# Mutating a minibinder against a Nitrospirota oxidoreductase domain protein

The target is a Gfo/Idh/MocA-like oxidoreductase N-terminal domain-containing protein from a Nitrospirota bacterium.

Target sequence: MADIVKVAIVGCGRTGQPLLKELKKHKYIKVVGVADINEKSPGMQFAKKSRIPATKNFMDLAKKGRNVDMIIDVSGNKKVRDTLKKYYKKTKNTHTIIVHELIVRLIMSMSQRLGKLTKTYHPNIKGI

Starting binder: MESKGFRELAEFLKENGLDEDFKDEIEMFRRLLESDDYEDEAEVDRVVEIMGTMLRNRVEEARS

This is the structural model for those sequences.
Amino acid sequence: MADIVKVAIVGCGRTGQPLLKELKKHKYIKVVGVADINEKSPGMQFAKKSRIPATKNFMDLAKKGRNVDMIIDVSGNKKVRDTLKKYYKKTKNTHTIIVHELIVRLIMSMSQRLGKLTKTYHPNIKGI
Amino acid sequence: MESKGFRELAEFLKENGLDEDFKDEIEMFRRLLESDDYEDEAEVDRVVEIMGTMLRNRVEEARS
């Protein structure tokens, strides 16, 4: 049985667009919102075309509360992470995790390799 | 402190013969989650649990 992981992305420009595209390839991941101050960035335009809610204000994503399992900080701005932590503490949200982009990219890299290794053997994952 | 999530992830990878394939990635994970940004053990466990869910779903999808 597979669980759906609901994710939101803060920072969806040139750097965030490839991450968004990669996440959408996984049927067990639902991107419930993206935020970037530049509404015209490629990632924001892609999100709109994909019917993913898009906002200039990352706090709109935080207001989704526990409906978001993971909020991904692609901004590299410590102030973003600190603000989100304060908000979740104030609203007693102990469910939503805040992760750096690098952590997510590592997970996605492992996910891709894991899928290839599994397909190669078909019945089971076996290495040499 | 030893995380339940990490133990379960390590066991999953080992059971599937993938622990050596992902050794470096797991170590990088550990270092990232030991940073000052992740001081709360419960937060670390939840990050690792979500990571594990995503990877387990990937294996199930690939096997179907």
């Amino acid at each position: 049985m597979a669980d759906i992981v609901k994710v939101a992305i803060v920072g969806c420009g040139r750097t965030g667009q490839p991450l968004l595209k990669e996440l959408k390839k996984h049927k067990y991941i639902k991107v419930v919102g993206v935020a970037d101050i530049n509404e015209k960035s490629p990632g924001m335009q892609f999100a709109k075309k994909s019917r993913i809610p898009a906002t200039k204000n990352f706090m709109d994503l935080a207001k989704k509360g526990r409906n978001v399992d993971m909020i991904i900080d692609v901004s590299g701005n410590k102030k973003v992470r600190d603000t989100l932590k304060k908000y979740y503490k104030k609203t007693k949200n102990t469910h939503t995790i805040i992760v750096h982009e690098l952590i997510v990219r590592l997970i996605m890299s492992m996910s891709q390799r894991l899928g290839k290794l599994t397909k190669t053997y078909h019945p089971n994952i076996k290495g040499i | 402190m030893e995380s339940k999530g990490f133990r379960e992830l390590a066991e999953f990878l080992k059971e599937n013969g993938l622990d050596e394939d992902f050794k470096d990635e797991i170590e990088m994970f550990r270092r990232l989650l030991e940073s000052d940004d992740y001081e709360d053990e419960a937060e670390v466990d939840r990050v690792v649990e979500i990571m594990g869910t995503m990877l387990r779903n990937r294996v199930e999808e690939a096997r179907s």

All structures and binding effects described here are predicted by computation, and none has been measured.

## Step 1: threonine 53 to arginine, arginine 58 to glutamate

Mutating threonine 53 to arginine and arginine 58 to glutamate, both in the binder's third helix, improves predicted binding. Thr53 only grazed the target, whereas Arg53 forms a salt bridge with target Asp3 and a hydrogen bond to the Ile4 backbone. Glu58 trades the old arginine's bond to the target's Ser111 backbone for hydrogen bonds to His26 and Tyr28. Either mutation could be responsible, and the pair becomes the current lead.

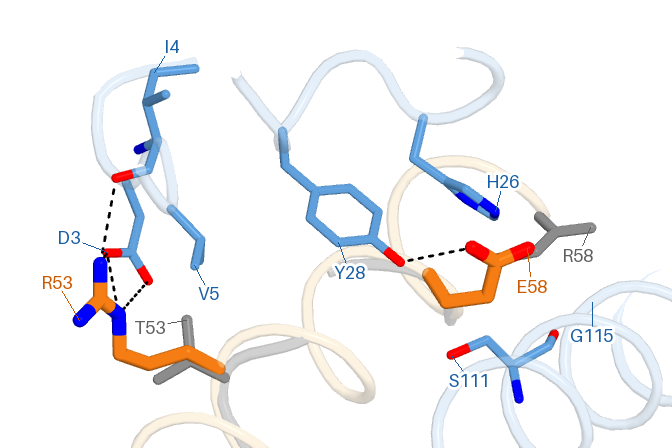
Arginine 58 to glutamate and threonine 53 to arginine, with old side chains gray, new ones orange, and target residues including Asp3, His26 and Tyr28 blue. Here and below, any dashes link polar atoms that lie close in one sampled model; a bond that most other predictions lack is treated as absent in the text.

## Step 2: glutamate 25 to aspartate, valine 47 to isoleucine

Predicted affinity rises with glutamate 25 to aspartate and valine 47 to isoleucine, so both are kept. In the second helix, the shorter Asp25 lets go of target Leu106 but retains Met110 and the salt bridge to Arg113. In the third, Ile47 meets target Ile97 and Val99 as valine did, perhaps covering that hydrophobic strand more fully. Binder Glu43 also gains a salt bridge to target Lys85.

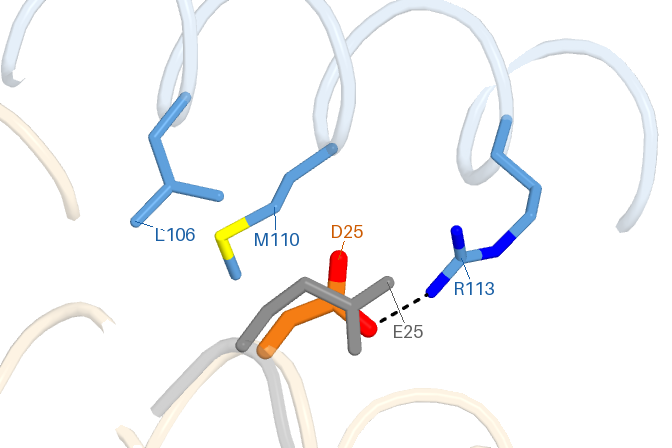
Glutamate 25 to aspartate, beside target Leu106, Met110 and Arg113.

## Step 3: phenylalanine 22 to tyrosine, aspartate 37 to threonine

With phenylalanine 22 to tyrosine and aspartate 37 to threonine, the design ranks far worse than the current lead. Phe22, in the second helix, lies against target Met110, Arg113, Leu114 and Leu117. Tyrosine adds hydrogen bonds to the target backbone but loses Leu117, while Thr37, in the binder's loop, drops a hydrogen bond to target His100. The cost may come from that missing bond or from placing a hydroxyl in a greasy patch.

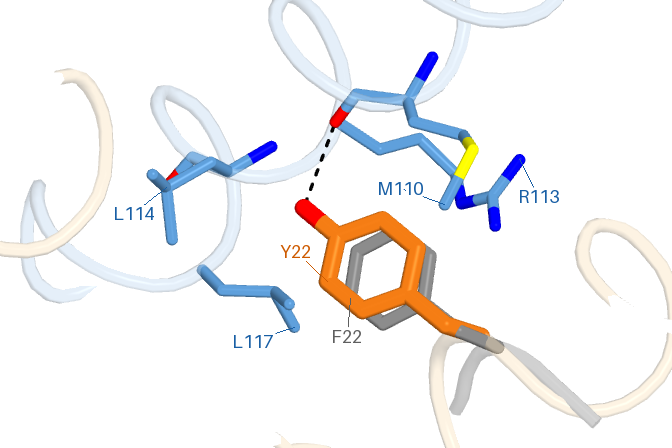
Phenylalanine 22 to tyrosine, with target Met110, Arg113, Leu114 and Leu117.

## Step 4: phenylalanine 29 to tyrosine, valine 59 to glutamate

Combining phenylalanine 29 to tyrosine with valine 59 to glutamate is predicted to be very damaging. Tyr29 keeps target Ile103 and Leu106 but loses Ile107. Val59 rested on target Leu114, whereas glutamate leaves it and only brushes Thr118 and Ile125. Both mutations bring polar groups to hydrophobic surfaces, a plausible penalty, and neither is kept.

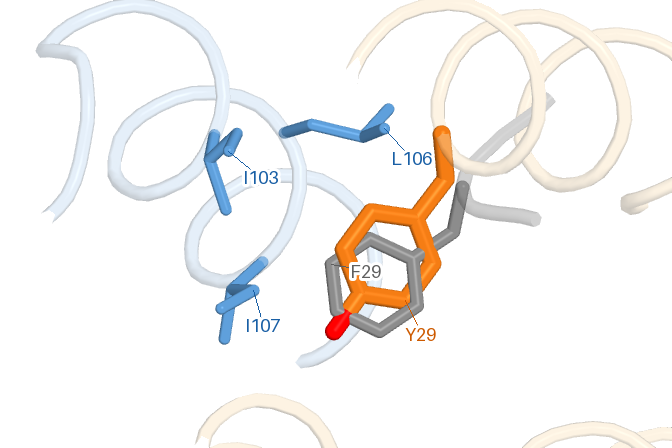
Phenylalanine 29 to tyrosine, near target Ile103, Leu106 and Ile107.

## Step 5: aspartate 25 to serine, alanine 62 to valine

Predicted binding is reduced by aspartate 25 to serine together with alanine 62 to valine, so the current lead stands. Ser25 still touches target Met110 but cannot form the salt bridge to Arg113. Val62, near the binder's end, meets the same target residues as alanine, so its bulk finds no new partner. The uncompensated loss of the charge pair seems the likelier cause.

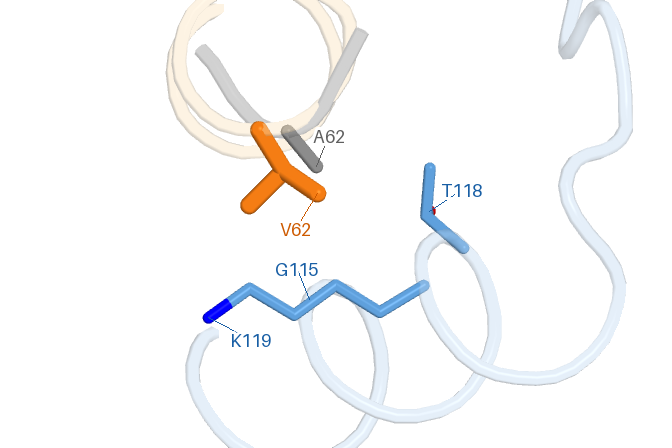
Alanine 62 to valine, facing target Gly115, Thr118 and Lys119.

## Step 6: aspartate 36 to phenylalanine

On its own, aspartate 36 to phenylalanine is expected to help greatly, and it joins the current lead. Asp36, at the end of the second helix, had no lasting contact with the target. Phe36 lies against target His100 and Leu102, and its backbone hydrogen bonds to Arg81, so the ring probably extends the buried surface.

Distant contacts shift too. Binder Phe12 picks up the target's tail at Ile125, Lys126 and Gly127, while binder Leu18 leaves target Leu114 and Leu117, and binder Phe29 leaves target Ile107.

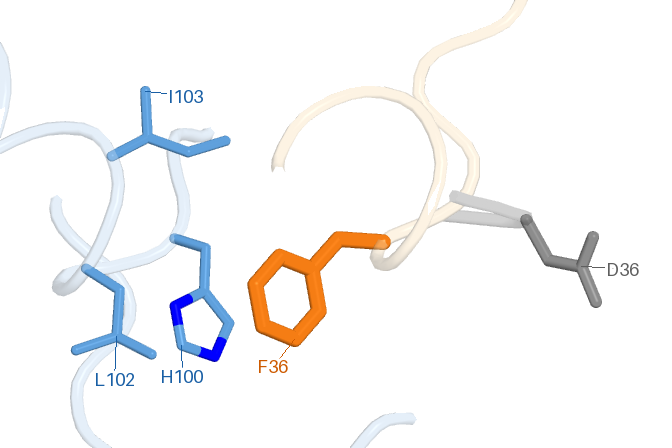
Aspartate 36 to phenylalanine, with the old binder overlaid on the new pose, beside target His100, Leu102 and Ile103.

## Step 7: arginine 56 to lysine

Changing arginine 56 to lysine in the third helix leaves predicted binding essentially unchanged. Lysine still touches target Ile128 but lacks arginine's hydrogen bond to its backbone, which suggests that this bond matters little. The current lead keeps Arg56.

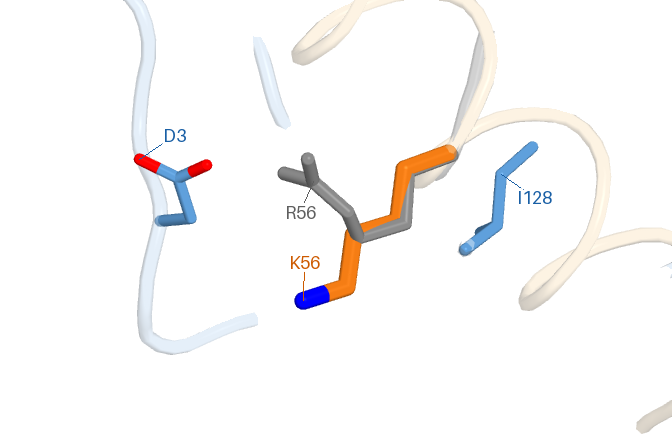
Arginine 56 to lysine, with target Asp3 and Ile128.

## Step 8: methionine 28 to phenylalanine, arginine 56 to leucine

A design carrying methionine 28 to phenylalanine and arginine 56 to leucine ranks worse and is dropped. Phe28 sits on target Leu106 just as methionine did. Leu56 loses target Ile128 and only skims Gly127, and binder Arg53 no longer nestles against target Asp3. Since lysine is tolerated, position 56 may prefer a long, positive side chain, though the ring at 28 could also be at fault.

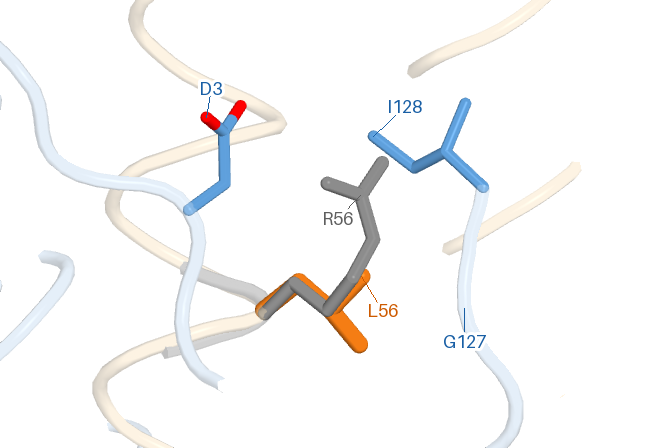
Arginine 56 to leucine, with target Asp3, Gly127 and Ile128.

## Step 9: phenylalanine 29 to leucine

Phenylalanine 29 to leucine is predicted to be tolerated, with no real gain, so Phe29 stays. The smaller side chain holds target Leu106 and gives up Ile103, which binder Leu33 now touches. Neighboring hydrophobic residues on the second helix apparently can share this job.

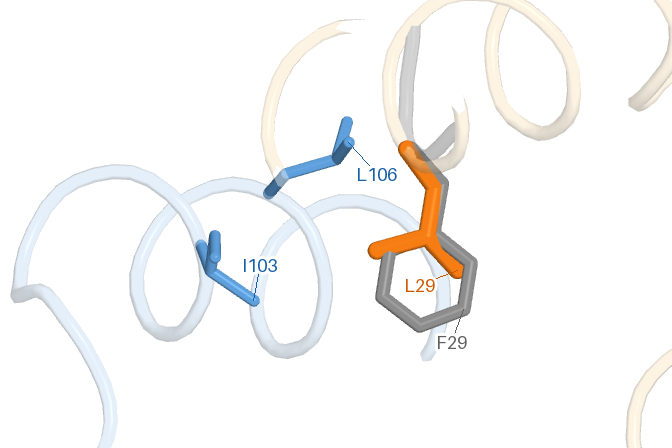
Phenylalanine 29 to leucine, next to target Ile103 and Leu106.

## Step 10: phenylalanine 22 to glutamine, arginine 63 to alanine

After phenylalanine 22 to glutamine and arginine 63 to alanine, predicted affinity falls sharply. Of the target patch that the ring covered, Gln22 retains only Leu114. Ala63 cannot make arginine's hydrogen bonds to the target backbone at Pro123 and Ile125, and binder Phe12 also loses the target's tail. Hydrophobic cover and polar anchoring disappear together, so their costs cannot be separated. Both mutations are discarded.

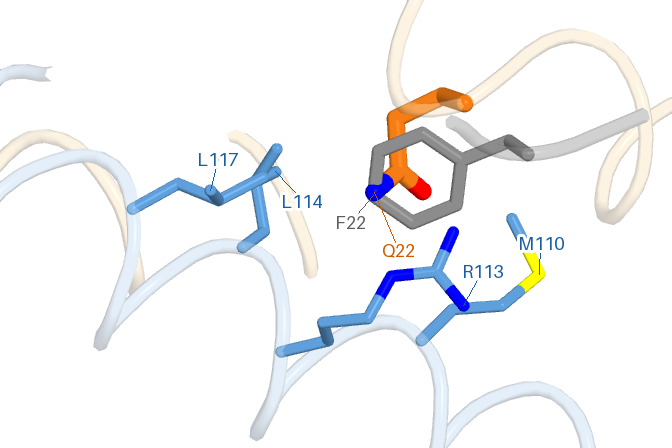
Phenylalanine 22 to glutamine, with target Met110, Arg113, Leu114 and Leu117.

## Step 11: leucine 32 to tyrosine, phenylalanine 36 to threonine

Leucine 32 to tyrosine plus phenylalanine 36 to threonine is expected to hurt badly and is not kept. Tyr32 preserves leucine's contacts with target Leu102 and Ile103, but Thr36 makes no stable contact, and the distant shifts of step 6 reverse. That points to the loss of Phe36, without clearing Tyr32.

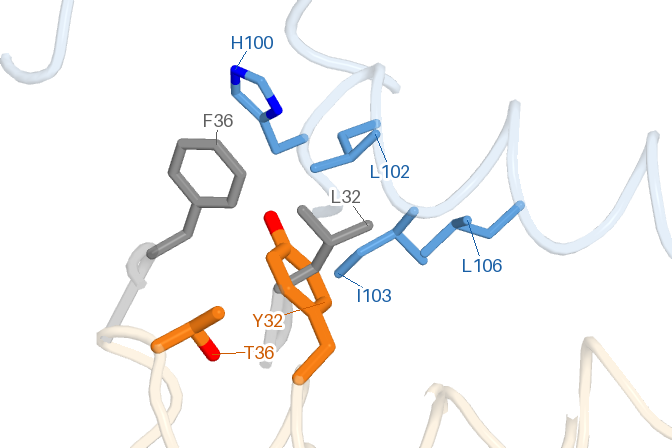
Leucine 32 to tyrosine and phenylalanine 36 to threonine, by target His100, Leu102, Ile103 and Leu106.

## Step 12: glutamate 58 to aspartate, valine 59 to alanine

Shortening glutamate 58 to aspartate and valine 59 to alanine reduces predicted binding, leaving the current lead in place. The contacts do not readily explain this. Asp58 hydrogen bonds to target His26 and Ser111 as well as glutamate's partner Tyr28, and Ala59 still meets target Leu114. Alanine may bury less surface, and binder Arg63 does lose its bond to the target's Ile125 backbone.

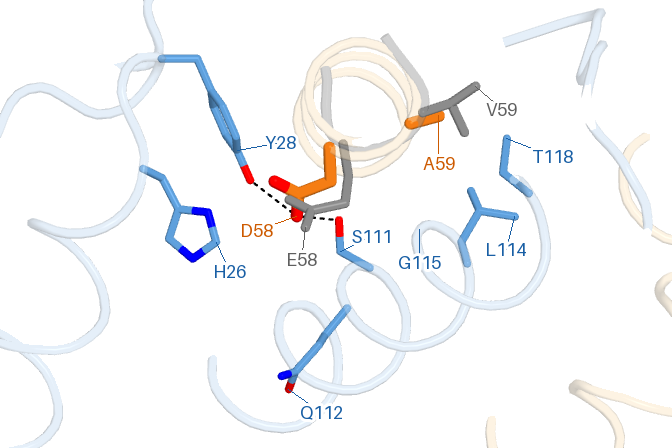
Glutamate 58 to aspartate and valine 59 to alanine, with target residues including His26, Tyr28, Ser111 and Leu114.

## Step 13: aspartate 25 to tryptophan

Aspartate 25 to tryptophan ranks far worse and is rejected. The indole spreads over target Leu106, Ile107 and Met110, with hydrogen bonds to Ser109 and the Leu106 backbone. Binder Asp24 takes over the salt bridge to target Arg113, but binder Phe12 comes off the target's tail. Despite the added contacts, such a bulky ring may disturb how the binder seats.

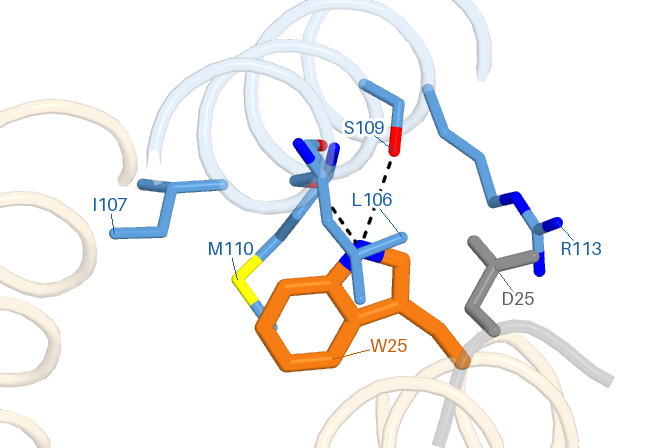
Aspartate 25 to tryptophan, among target Leu106, Ile107, Ser109, Met110 and Arg113.

## Step 14: aspartate 25 to tyrosine

With aspartate 25 to tyrosine, predicted binding is about the same, and Asp25 remains. Tyr25 touches target Leu106, Met110 and Arg113 and hydrogen bonds to Ser109, while binder Asp21 supplies the salt bridge to target Arg113. An acid at 25 thus appears replaceable: tyrosine may compensate with packing that serine lacks, while fitting more easily than tryptophan.

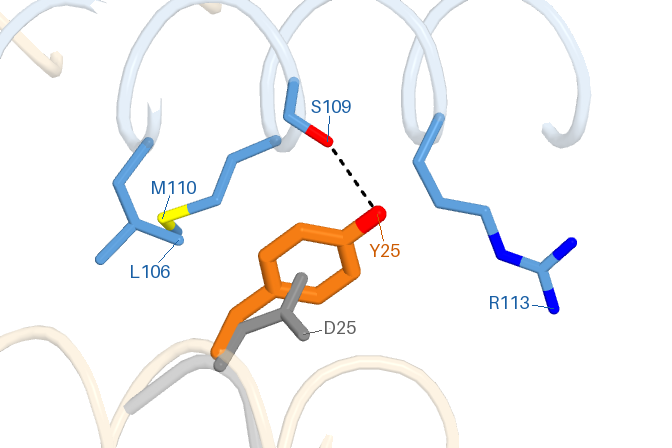
Aspartate 25 to tyrosine, among target Leu106, Ser109, Met110 and Arg113.

## Step 15: phenylalanine 22 to leucine, phenylalanine 36 to lysine

Pairing phenylalanine 22 to leucine with phenylalanine 36 to lysine hardly moves predicted affinity, so both rings stay. Leu22 keeps only target Leu114, but binder Leu18 now covers target Leu114, Leu117 and Tyr121. Lys36 lies along target His100 and Ile103, where its long aliphatic stem may stand in for the ring. Binder Phe12 loses the target's tail here too, so that loss is not always costly.

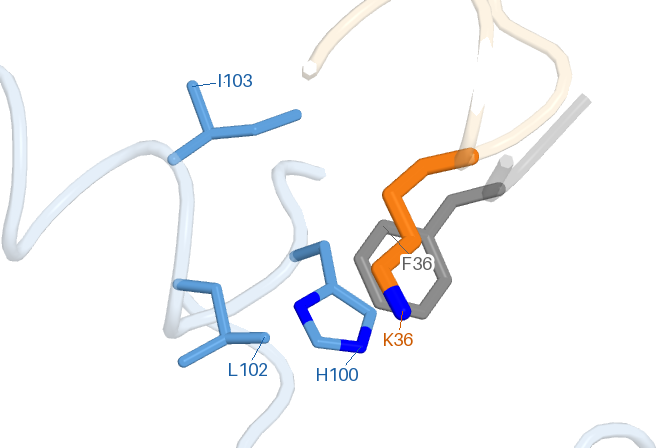
Phenylalanine 36 to lysine, beside target His100, Leu102 and Ile103.

## Step 16: lysine 4 to arginine, phenylalanine 6 to methionine

In the first helix, lysine 4 to arginine with phenylalanine 6 to methionine is predicted to be advantageous, and both enter the current lead. Neither position has a lasting target contact before or after. Binder Met54 gains target Met108 and binder Met51 loses target Met110, but these indirect changes offer no clear explanation.

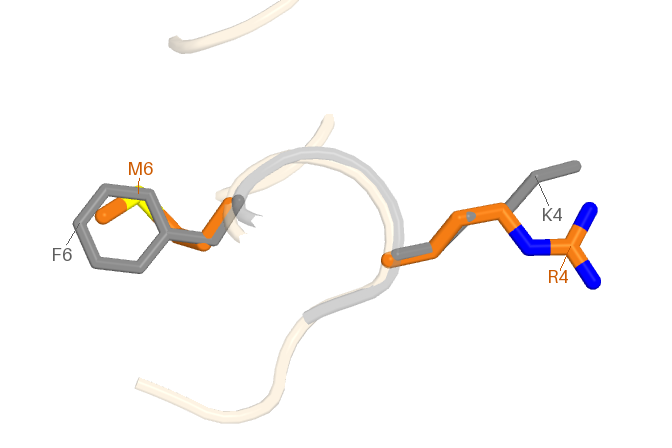
Lysine 4 to arginine and phenylalanine 6 to methionine, with no target residue near enough to draw.

## The resulting design and what this target wants

The best design comes from step 16 and ranks far better than the start. It carries the new residues Arg4, Met6, Asp25, Phe36, Ile47, Arg53 and Glu58.

Final binder: MESRGMRELAEFLKENGLDEDFKDDIEMFRRLLESFDYEDEAEVDRIVEIMGRMLRNEVEEARS

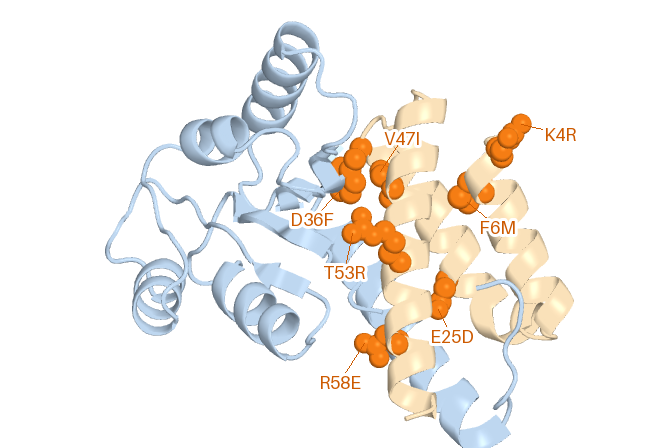
The whole final complex, with the target pale blue, the binder pale orange, and side chains that differ from the start as orange spheres.

The predictions favor hydrophobic cover along the target's helical surface from Leu102 to Leu117, supplied by binder positions including 22, 29, 32 and 59. Phenylalanine or leucine appears to suit 22 and 29, and valine suits 59. The clearest single gain is at 36, which favors a side chain long enough to lie against target His100: phenylalanine, or possibly lysine. Binder Ile47 continues the hydrophobic contact onto target Ile97 and Val99.

Around this core, the favored designs pair binder Asp25 with target Arg113, Arg53 with target Asp3, and Glu58 with target His26 and Tyr28. They also keep arginine or lysine at 56 and arginine at 63 against the target's tail. Most of these preferences rest on paired mutations and remain tentative.

The predictions argue against tryptophan at 25 and short polar residues at 36, and less certainly against polar replacements at 22, 29 and 59 or trimming side chains to serine at 25 or alanine at 63. Extra hydrogen bonds alone do not ensure better predicted binding.